# Editing an antibody Fv against a DUF4279 domain-containing protein

The target was a DUF4279 domain-containing protein from Jeotgalibacillus.

Target sequence: MVYFKLEAEDFSLEEITARLGISPTLTYKKGDLIHHMEGSSPSFQRSTRWHYGTEEESFDVKVQLDKVLSMLHGKEEVIKTVKTELNAACKIVIVIYMEEGITPGLYLDLPQINFIHSIQAEVDVDLYAHPYADME

Starting heavy chain (HC) and light chain (LC), each numbered sequentially: VH: EVQLQQSGPELVKPGASVKISCKTSGYGFGYLNYYWVKQSLGKSLEWIGGNEPRSGKITYKQFFKGKATLTVDKSSSTAYMELRSLTSEDSAVYYCARGSRWMEYAMGFWGQGTSVTVSS VL: DIVMTQSQKFMSTSVGDRVSVTCKSSQNVYKFLAWYQQKPGQSPKALIYSTSIRASGVPDHFTGSGSGTDFTLTISNVQSADLAEYFCQQYLIYPYTFGGGTKLEIK

This is the structural model for those sequences.
């Protein structure tokens, strides 16, 4: 799974959606309750976050990354302007589920790296090696 | 595309048991929550329970404790629900459902349903 | 258990109209509210999650709003394909609970 994340202390999700011209796939607002399991103490979002990503559950990280970057194409100046105005963090997040000795690999080509740099985004990789292997 | 394929219709007698399968496509089977839902003819949806692979937690609505048993088989990417001691009140369509990355705690994907008919 | 109430069991409308389906929870569910669409003879399909976020592939004439205990699914420019039953569901805490459903009939 691959997604773009814009995060700052707080901002208007509606305004950012309108300026980017992209419908987000997930948003969090500062002060919103974090979903918690029964018996856990409640906690609340410390920041506002805006996500756009794929729902595709494939091993092909490159194809998913290309889809996300394609949606952001032409938005480079708006993203950089918003980043500066909000003092925001911009990230491309890559989530990898590793299953029994099978990995998708992680490969970024030069066009992808250049585009990610052009929007001043960092790459953040979430690796899930075997979160449920010991339970079964 | 994620697909949840359930086992076929069941016609059974009172007192019998059935085991409904829910096979998922895609990868990451052990990372997302699986839910089961009952729908009696002309009635609303009723949550039966959930299996949470990350925490190892299996939770049942109180009414379904002792009626339903939820299990998973990771090697076949299949979730199961067994219903025991069936009565005519158990006649319904049963759905499996799964979360997704964007709908982690909601029911983002649904199986086609399994009709269970309990008759004498 | 959190009771979810959809006071309108049936609604009748015409193509091109705007319709609102309401849902009330017996206690604060914050934004952990989903809407499902069930067309005749089909399984439910996710429409809205987190109160207002459309699921993938859902047309933009479906909008969700509300918070806390009062929630609304709005269908603008109703189409014949919107003939379905609509359910709200809270997913804050187990057991998850559904509203009774609202059947939308299209003239």
């Amino acid at each position: 799974m691959v997604y773009f994340k814009l995060e700052a202390e707080d901002f208007s999700l509606e305004e950012i959606t309108a300026r980017l011209g992209i419908s987000p796939t997930l948003t969090y607002k500062k002060g919103d309750l974090i979903h918690h399991m029964e018996g856990s103490s409640p906690s609340f979002q410390r920041s506002t976050r805006w996500h756009y990503g794929t729902e595709e559950e494939s091993f092909d990280v490159k194809v998913q990354l290309d889809k996300v970057l394609s949606m952001l194409h032409g938005k480079e100046e708006v993203i950089k302007t918003v980043k500066t105005e909000l003092n925001a963090a911009c990230k491309i997040v890559i989530v990898i589920y590793m299953e029994e000795g099978i990995t998708p690999g992680l490969y970024l080509d030069l066009p992808q790296i250049n585009f990610i740099h052009s929007i001043q985004a960092e790459v953040d990789v979430d690796l899930y090696a075997h979160p449920y292997a010991d339970m079964e | 595309e994620v697909q949840l394929q359930q086992s076929g219709p069941e016609l059974v007698k009172p007192g019998a048991s059935v085991k409904i399968s829910c096979k998922t496509s895609g990868y990451g089977f052990g990372y997302l929550n699986y839910y089961w839902v009952k729908q009696s003819l002309g009635k609303s949806l009723e949550w039966i329970g959930g299996n949470e692979p990350r925490s190892g937690k299996i939770t049942y609505k109180q009414f379904f404790k002792g009626k339903a048993t939820l299990t998973v088989d990771k090697s076949s990417s299949t979730a199961y629900m067994e219903l025991r001691s069936l009565t005519s009140e158990d006649s319904a369509v049963y759905y499996c459902a799964r979360g997704s990355r964007w709908m982690e705690y909601a029911m983002g994907f649904w199986g086609q349903g399994t009709s269970v008919t309990v008759s004498s | 258990d959190i009771v979810m109430t959809q006071s309108q069991k049936f609604m009748s409308t015409s193509v091109g109209d705007r319709v609102s389906v309401t849902c009330k929870s017996s206690q604060n569910v914050y934004k952990f509210l989903a809407w499902y669409q069930q067309k005749p003879g089909q399984s439910p399909k996710a429409l809205i999650y987190s109160t207002s976020i459309r699921a993938s592939g859902v047309p933009d004439h479906f909008t969700g709003s509300g918070s806390g205990t009062d929630f609304t699914l709005t269908i603008s420019n109703v189409q014949s394909a919107d003939l379905a039953e609509y359910f709200c569901q809270q997913y804050l805490i187990y057991p998850y609970t559904f509203g009774g459903g609202t059947k939308l009939e299209i003239k």

All structures and outcomes here were computed, and none was confirmed by experiment.

## HC Arg101→Leu, HC Glu104→Gln and LC Ile93→Ser

With these three edits, predicted binding went up. In CDR-H3, HC Arg101 had rested against target Met1 alone. Leucine kept that contact, reached target Glu57 and Tyr97, and hydrogen-bonded to Glu57 through its backbone, suggesting that a compact nonpolar side chain fitted well. HC Gln104 grazed target Tyr97, while LC Ser93 in CDR-L3 gave up a contact with target Glu38. No edit could be credited alone, and all three were carried forward as the parent of the next candidate.

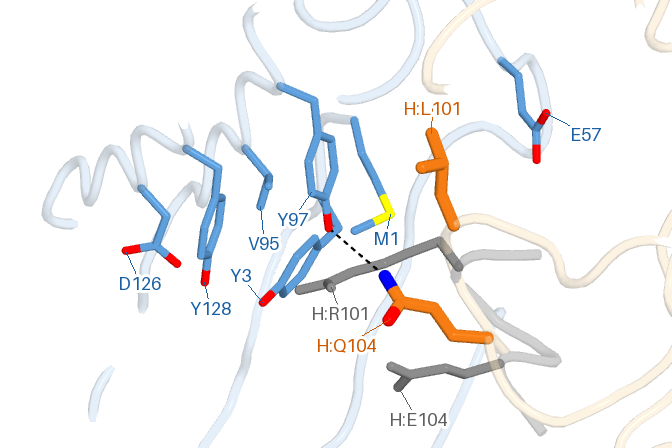
HC Arg101→Leu and Glu104→Gln near target Met1, Glu57 and Tyr97, with old side chains gray, new ones orange and target residues blue. In every panel, a dashed line is a polar contact in that particular model; the text counts only contacts that most of the models share.

## HC Tyr27→Asp, HC Trp102→Tyr and LC Tyr30→Trp

Modelled binding by this candidate fell far behind the parent's. HC Tyr27 in CDR-H1 had covered target Glu57, Ser58, Phe59 and Tyr97. HC Trp102 in CDR-H3 had lain across target strands bearing Met1, Tyr3, Leu26 and His51, and LC Tyr30 in CDR-L1 had met target Leu33. The candidate could not be placed reliably, so its contacts were unknown, but shrinking two broadly engaged aromatics was a plausible cause.

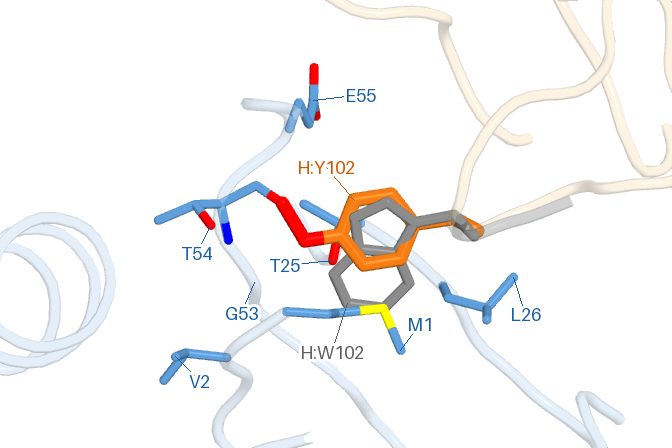
HC Trp102→Tyr with target Met1, Thr25, Leu26 and Glu55.

## LC Ser56→Pro, LC Leu92→Ala and LC Ser93→Asn

This candidate was predicted to bind less strongly than the parent. LC Pro56 in CDR-L2 sat against target Glu55, as serine had. In CDR-L3, LC Ala92 traded a faint contact with target Leu33 for one with target Met37, which LC Asn93 also brushed. These small shifts did not explain the loss.

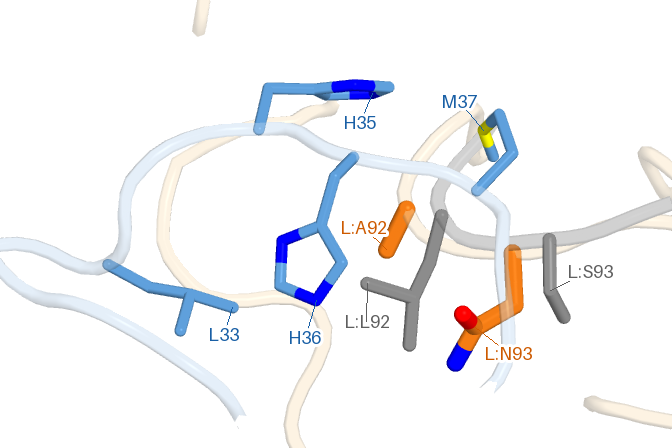
LC Leu92→Ala and Ser93→Asn with target Leu33, His35, His36 and Met37.

## HC Pro53→Gly, HC Gln104→Glu and LC Ser93→Val

These edits left computed binding about where it was, and the parent was retained. Neither HC position 53 in CDR-H2 nor LC position 93 held a steady contact before or after, and restoring HC Glu104 removed only a light touch on target Tyr97. This hinted that HC Gln104 had mattered little in the first candidate.

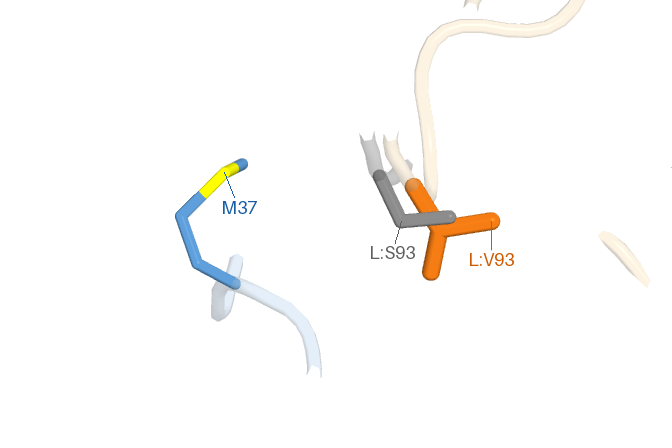
LC Ser93→Val with target Met37.

## HC Tyr27→Val, HC Leu101→Gly and LC Phe32→Gln

Predicted binding dropped sharply with these edits. HC Val27 still reached target Glu57 and Phe59, but lost tyrosine's contacts with target Ser58 and Tyr97, including a hydrogen bond to the latter's backbone. HC Gly101 only skimmed the surface leucine had covered. In CDR-L1, LC Phe32 had packed against target Leu33 and His35, whereas glutamine just grazed Leu33. Losing nonpolar surface at three sites probably added up.

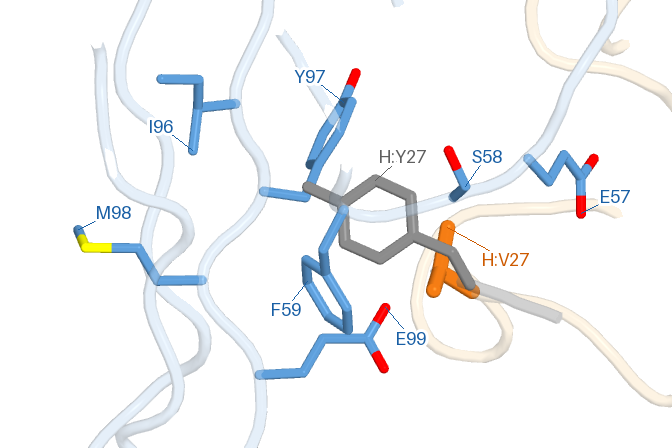
HC Tyr27→Val with target Glu57, Ser58, Phe59 and Tyr97.

## HC Gly28→Asn, LC Tyr30→Asn and LC Phe32→His

This candidate trailed the parent in modelled binding. In CDR-H1, HC Asn28 met target Tyr97 but lacked glycine's backbone hydrogen bond to target Glu99. LC Asn30 contacted target Asp32 as well as Leu33, while LC His32 only brushed target Leu33 and His35, perhaps because its ring was smaller and more polar. LC Lys31 also lost its salt bridge to target Asp32.

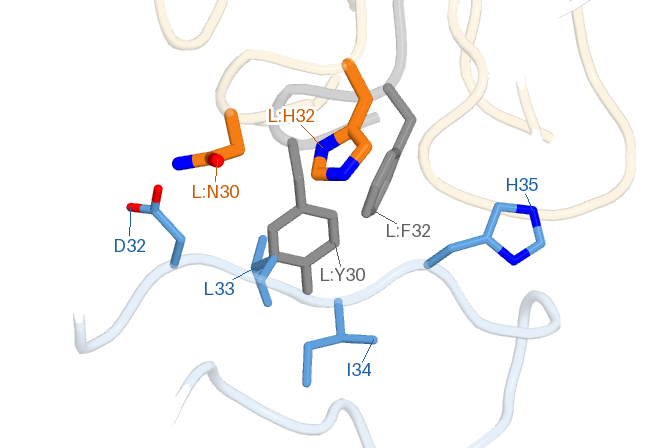
LC Phe32→His and Tyr30→Asn with target Asp32, Leu33 and His35.

## HC Leu32→His, LC Ile53→Lys and LC Ser93→Trp

The candidate carrying these edits was expected to bind far less strongly than the parent. HC His32 in CDR-H1 gained a hydrogen bond to target Glu57, and LC Trp93 reached target Gly39. However, LC Lys53 in CDR-L2 lost isoleucine's packing against target Leu26, and HC Leu101 stopped packing against target Glu57 and Tyr97. The new contacts apparently did not repay those losses.

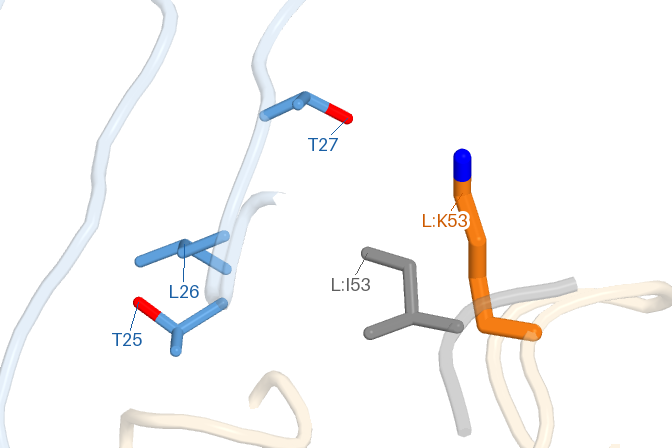
LC Ile53→Lys with target Thr25, Leu26 and Thr27.

## HC Gly30→Lys, LC Tyr49→Phe and LC Ile53→Met

Together, these edits strengthened predicted binding. In CDR-H1, HC Gly30 had scarcely reached target Glu99, whereas lysine lay against it and formed a salt bridge with target Glu100. LC Met53 kept the contact with target Leu26 and added target Pro24. LC framework position 49 had no steady contact with either ring. A positive charge beside two glutamates and a flexible nonpolar side chain beside leucine were both plausible contributors. This candidate became the parent.

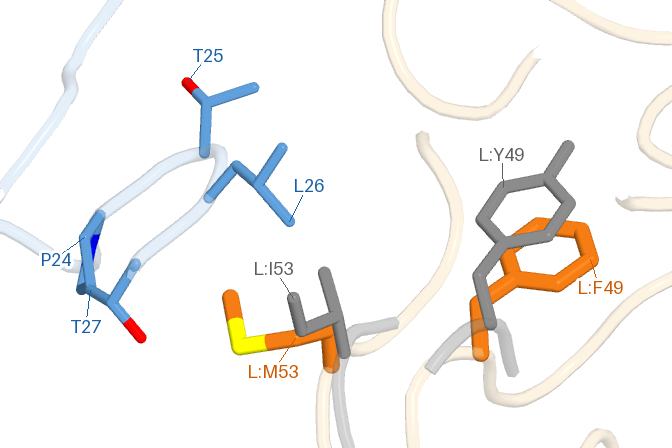
LC Ile53→Met and Tyr49→Phe with target Pro24, Thr25 and Leu26.

## HC Gly28→Met, HC Arg54→Lys and HC Met103→Asp

Computed binding rose with these edits. HC Met28 packed against target Glu57 and Tyr97, where glycine had only grazed Glu57. HC Lys54 in CDR-H2 lost a faint contact with target Tyr97, and HC Asp103 in CDR-H3 lost methionine's contact with target Leu26. Meanwhile, LC Phe49 settled against that leucine, and HC Lys30 gained a salt bridge to target Glu99. The benefit may have come from added packing, these indirect changes, or both. All three edits passed into the new parent.

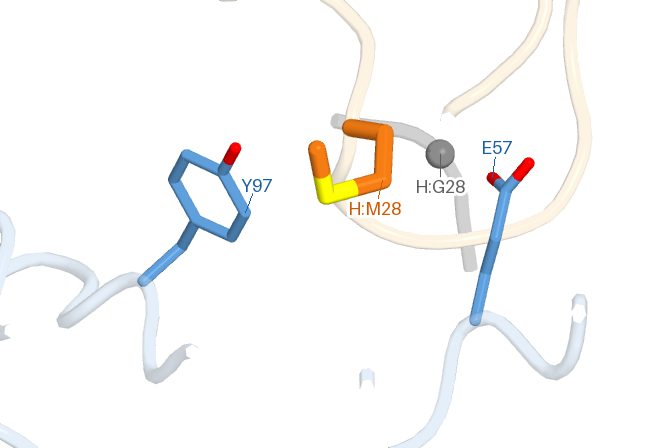
HC Gly28→Met with target Glu57 and Tyr97, the old binder laid onto the new pose.

## HC Tyr34→Phe, HC Pro53→Gly and LC Ala55→Met

Predicted binding by this candidate fell far short of the parent's. None of these positions, in CDR-H1, CDR-H2 and CDR-L2 respectively, held a steady target contact before or after, so direct contacts offered no explanation. HC Leu101 exchanged target Met1 and Glu57 for Tyr97, which suggested an indirect shift in how the loops sat.

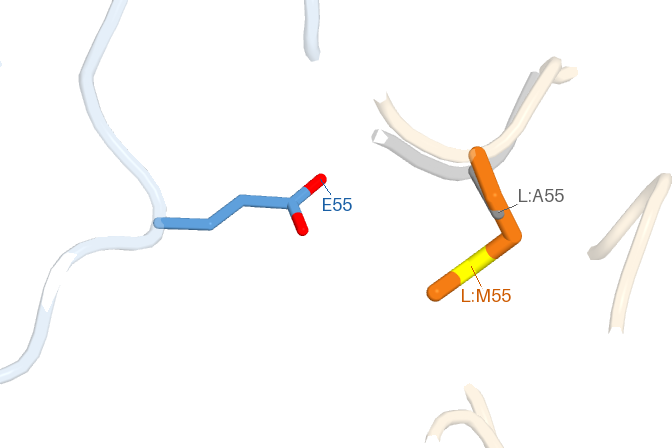
LC Ala55→Met with target Glu55.

## HC Tyr105→Trp, LC Met53→Arg and LC Ser56→Asn

This candidate was modelled as binding much less strongly than the parent. HC Trp105 in CDR-H3 kept target His35 and Met37, and LC Asn56 kept target Glu55. LC Arg53 stayed against target Leu26, adding a hydrogen bond to the backbone of target Thr25 and a salt bridge to Glu55. LC Phe49 lost target Leu26, but the contacts did not readily explain so large a fall. Stripping water from a charged group may have cost more than its new bonds returned.

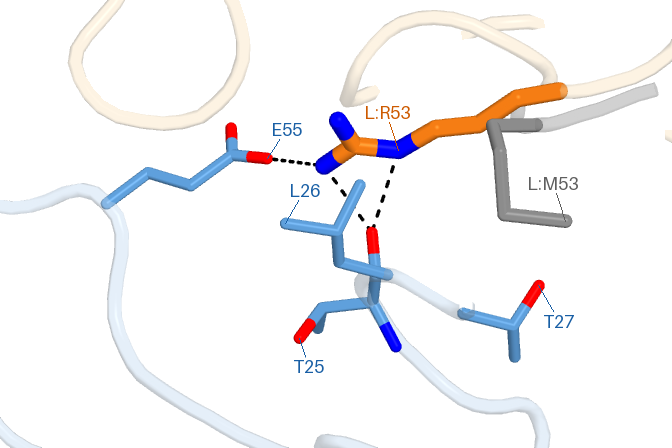
LC Met53→Arg with target Thr25, Leu26 and Glu55.

## HC Arg98→Leu, LC Phe49→Val and LC Tyr91→Ser

These edits greatly weakened predicted binding. HC Arg98 in CDR-H3 had formed a salt bridge with target Glu57, and LC Phe49 had touched target Leu26. LC Tyr91 in CDR-L3 had held target His35 through packing and a backbone hydrogen bond. No dependable model of the new complex emerged, so blaming the lost charge and rings remained an inference.

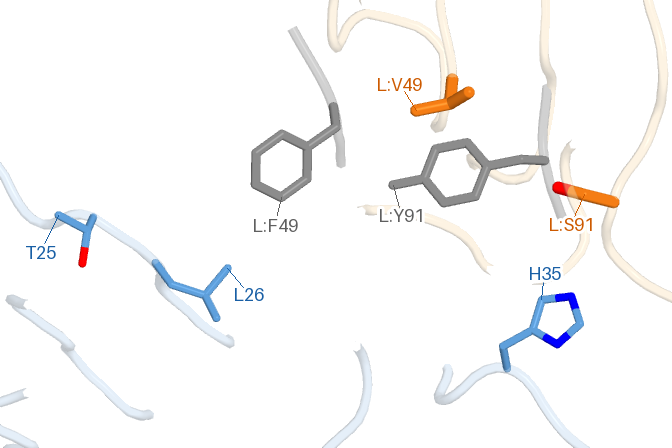
LC Tyr91→Ser and Phe49→Val with target Thr25, Leu26 and His35.

## HC Trp102→Leu, LC Tyr30→Arg and LC Lys31→Arg

With these edits, modelled binding went down steeply. Of the broad target surface under HC Trp102, leucine retained only Glu55. The two LC arginines preserved their predecessors' contacts with target Leu33 and Asp32, including the salt bridge. Loss of the wide, flat indole ring was therefore the likeliest cause, consistent with the earlier candidate that put tyrosine there.

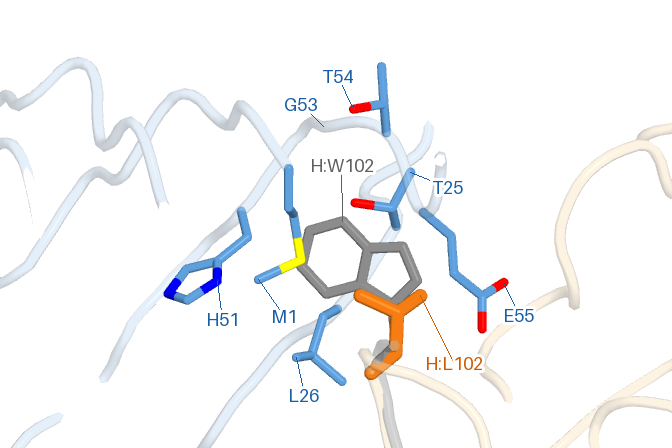
HC Trp102→Leu with target Met1, Leu26, His51 and Glu55.

## LC Phe32→Gln, LC Arg54→Gln and LC Ser56→Tyr

This candidate lagged far behind the parent in computed binding. LC Gln32 again lost target His35 and hardly reached target Leu33. In CDR-L2, LC Gln54 dropped arginine's hydrogen bond to target Ser23, while LC Tyr56 added a backbone hydrogen bond to target Glu55. Every replacement of LC Phe32 had accompanied a loss, suggesting that its nonpolar ring mattered.

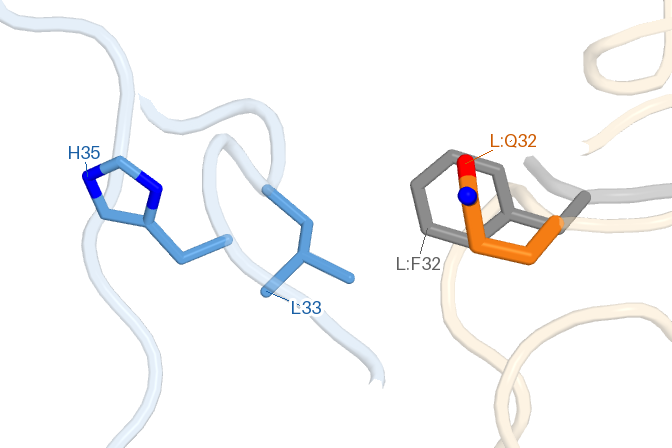
LC Phe32→Gln with target Leu33 and His35.

## HC Leu101→Ala, LC Phe49→Asn and LC Tyr94→Phe

This candidate was predicted to bind more weakly than the parent. HC Leu101 had contacted target Met1, Glu55 and Glu57, whereas alanine merely brushed Met1. LC Asn49 lost target Leu26, and LC Phe94 in CDR-L3 kept target Met37. Reduced packing at the first two sites probably accounted for the decline.

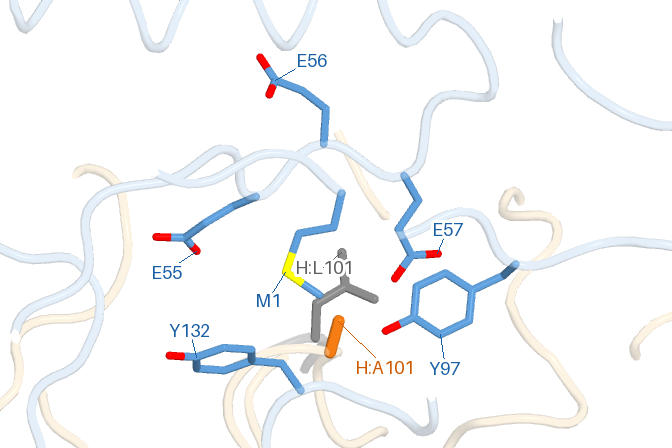
HC Leu101→Ala with target Met1, Glu55 and Glu57.

## The final design and what the predictions favored

The best design was the ninth candidate, which had a confidently modelled interface and far better predicted binding than the start. It carried HC Gly28→Met, Gly30→Lys, Arg54→Lys, Arg101→Leu, Met103→Asp and Glu104→Gln, together with LC Tyr49→Phe, Ile53→Met and Ile93→Ser.

Final sequence: VH: EVQLQQSGPELVKPGASVKISCKTSGYMFKYLNYYWVKQSLGKSLEWIGGNEPKSGKITYKQFFKGKATLTVDKSSSTAYMELRSLTSEDSAVYYCARGSLWDQYAMGFWGQGTSVTVSS VL: DIVMTQSQKFMSTSVGDRVSVTCKSSQNVYKFLAWYQQKPGQSPKALIFSTSMRASGVPDHFTGSGSGTDFTLTISNVQSADLAEYFCQQYLSYPYTFGGGTKLEIK

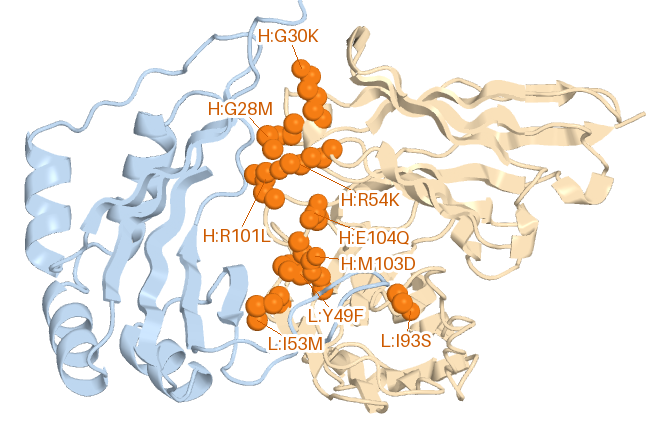
The whole final complex, with the target pale blue, the binder pale orange and side chains that differ from the start as orange spheres.

Because edits always came in groups, preferences at single positions remained inferences. The predictions favored large aromatics at three patches: HC Trp102 across the target's strands, HC Tyr27 against target Glu57 to Phe59 and Tyr97, and LC Phe32, LC Tyr91 and HC Tyr105 around target His35. Nonpolar side chains filled in nearby, with HC Leu101 on target Met1, HC Met28 on target Tyr97, and LC Phe49 and Met53 on target Leu26. Positive charges paired HC Arg98, HC Lys30 and LC Lys31 with target Glu57, Glu99 and Asp32, respectively.

The predictions argued against shrinking those aromatics or HC Leu101, placing lysine or arginine at LC position 53, and assuming that residues without target contacts were free to change. Above all, they favored preserving broad packing over trading it for an extra hydrogen bond or salt bridge.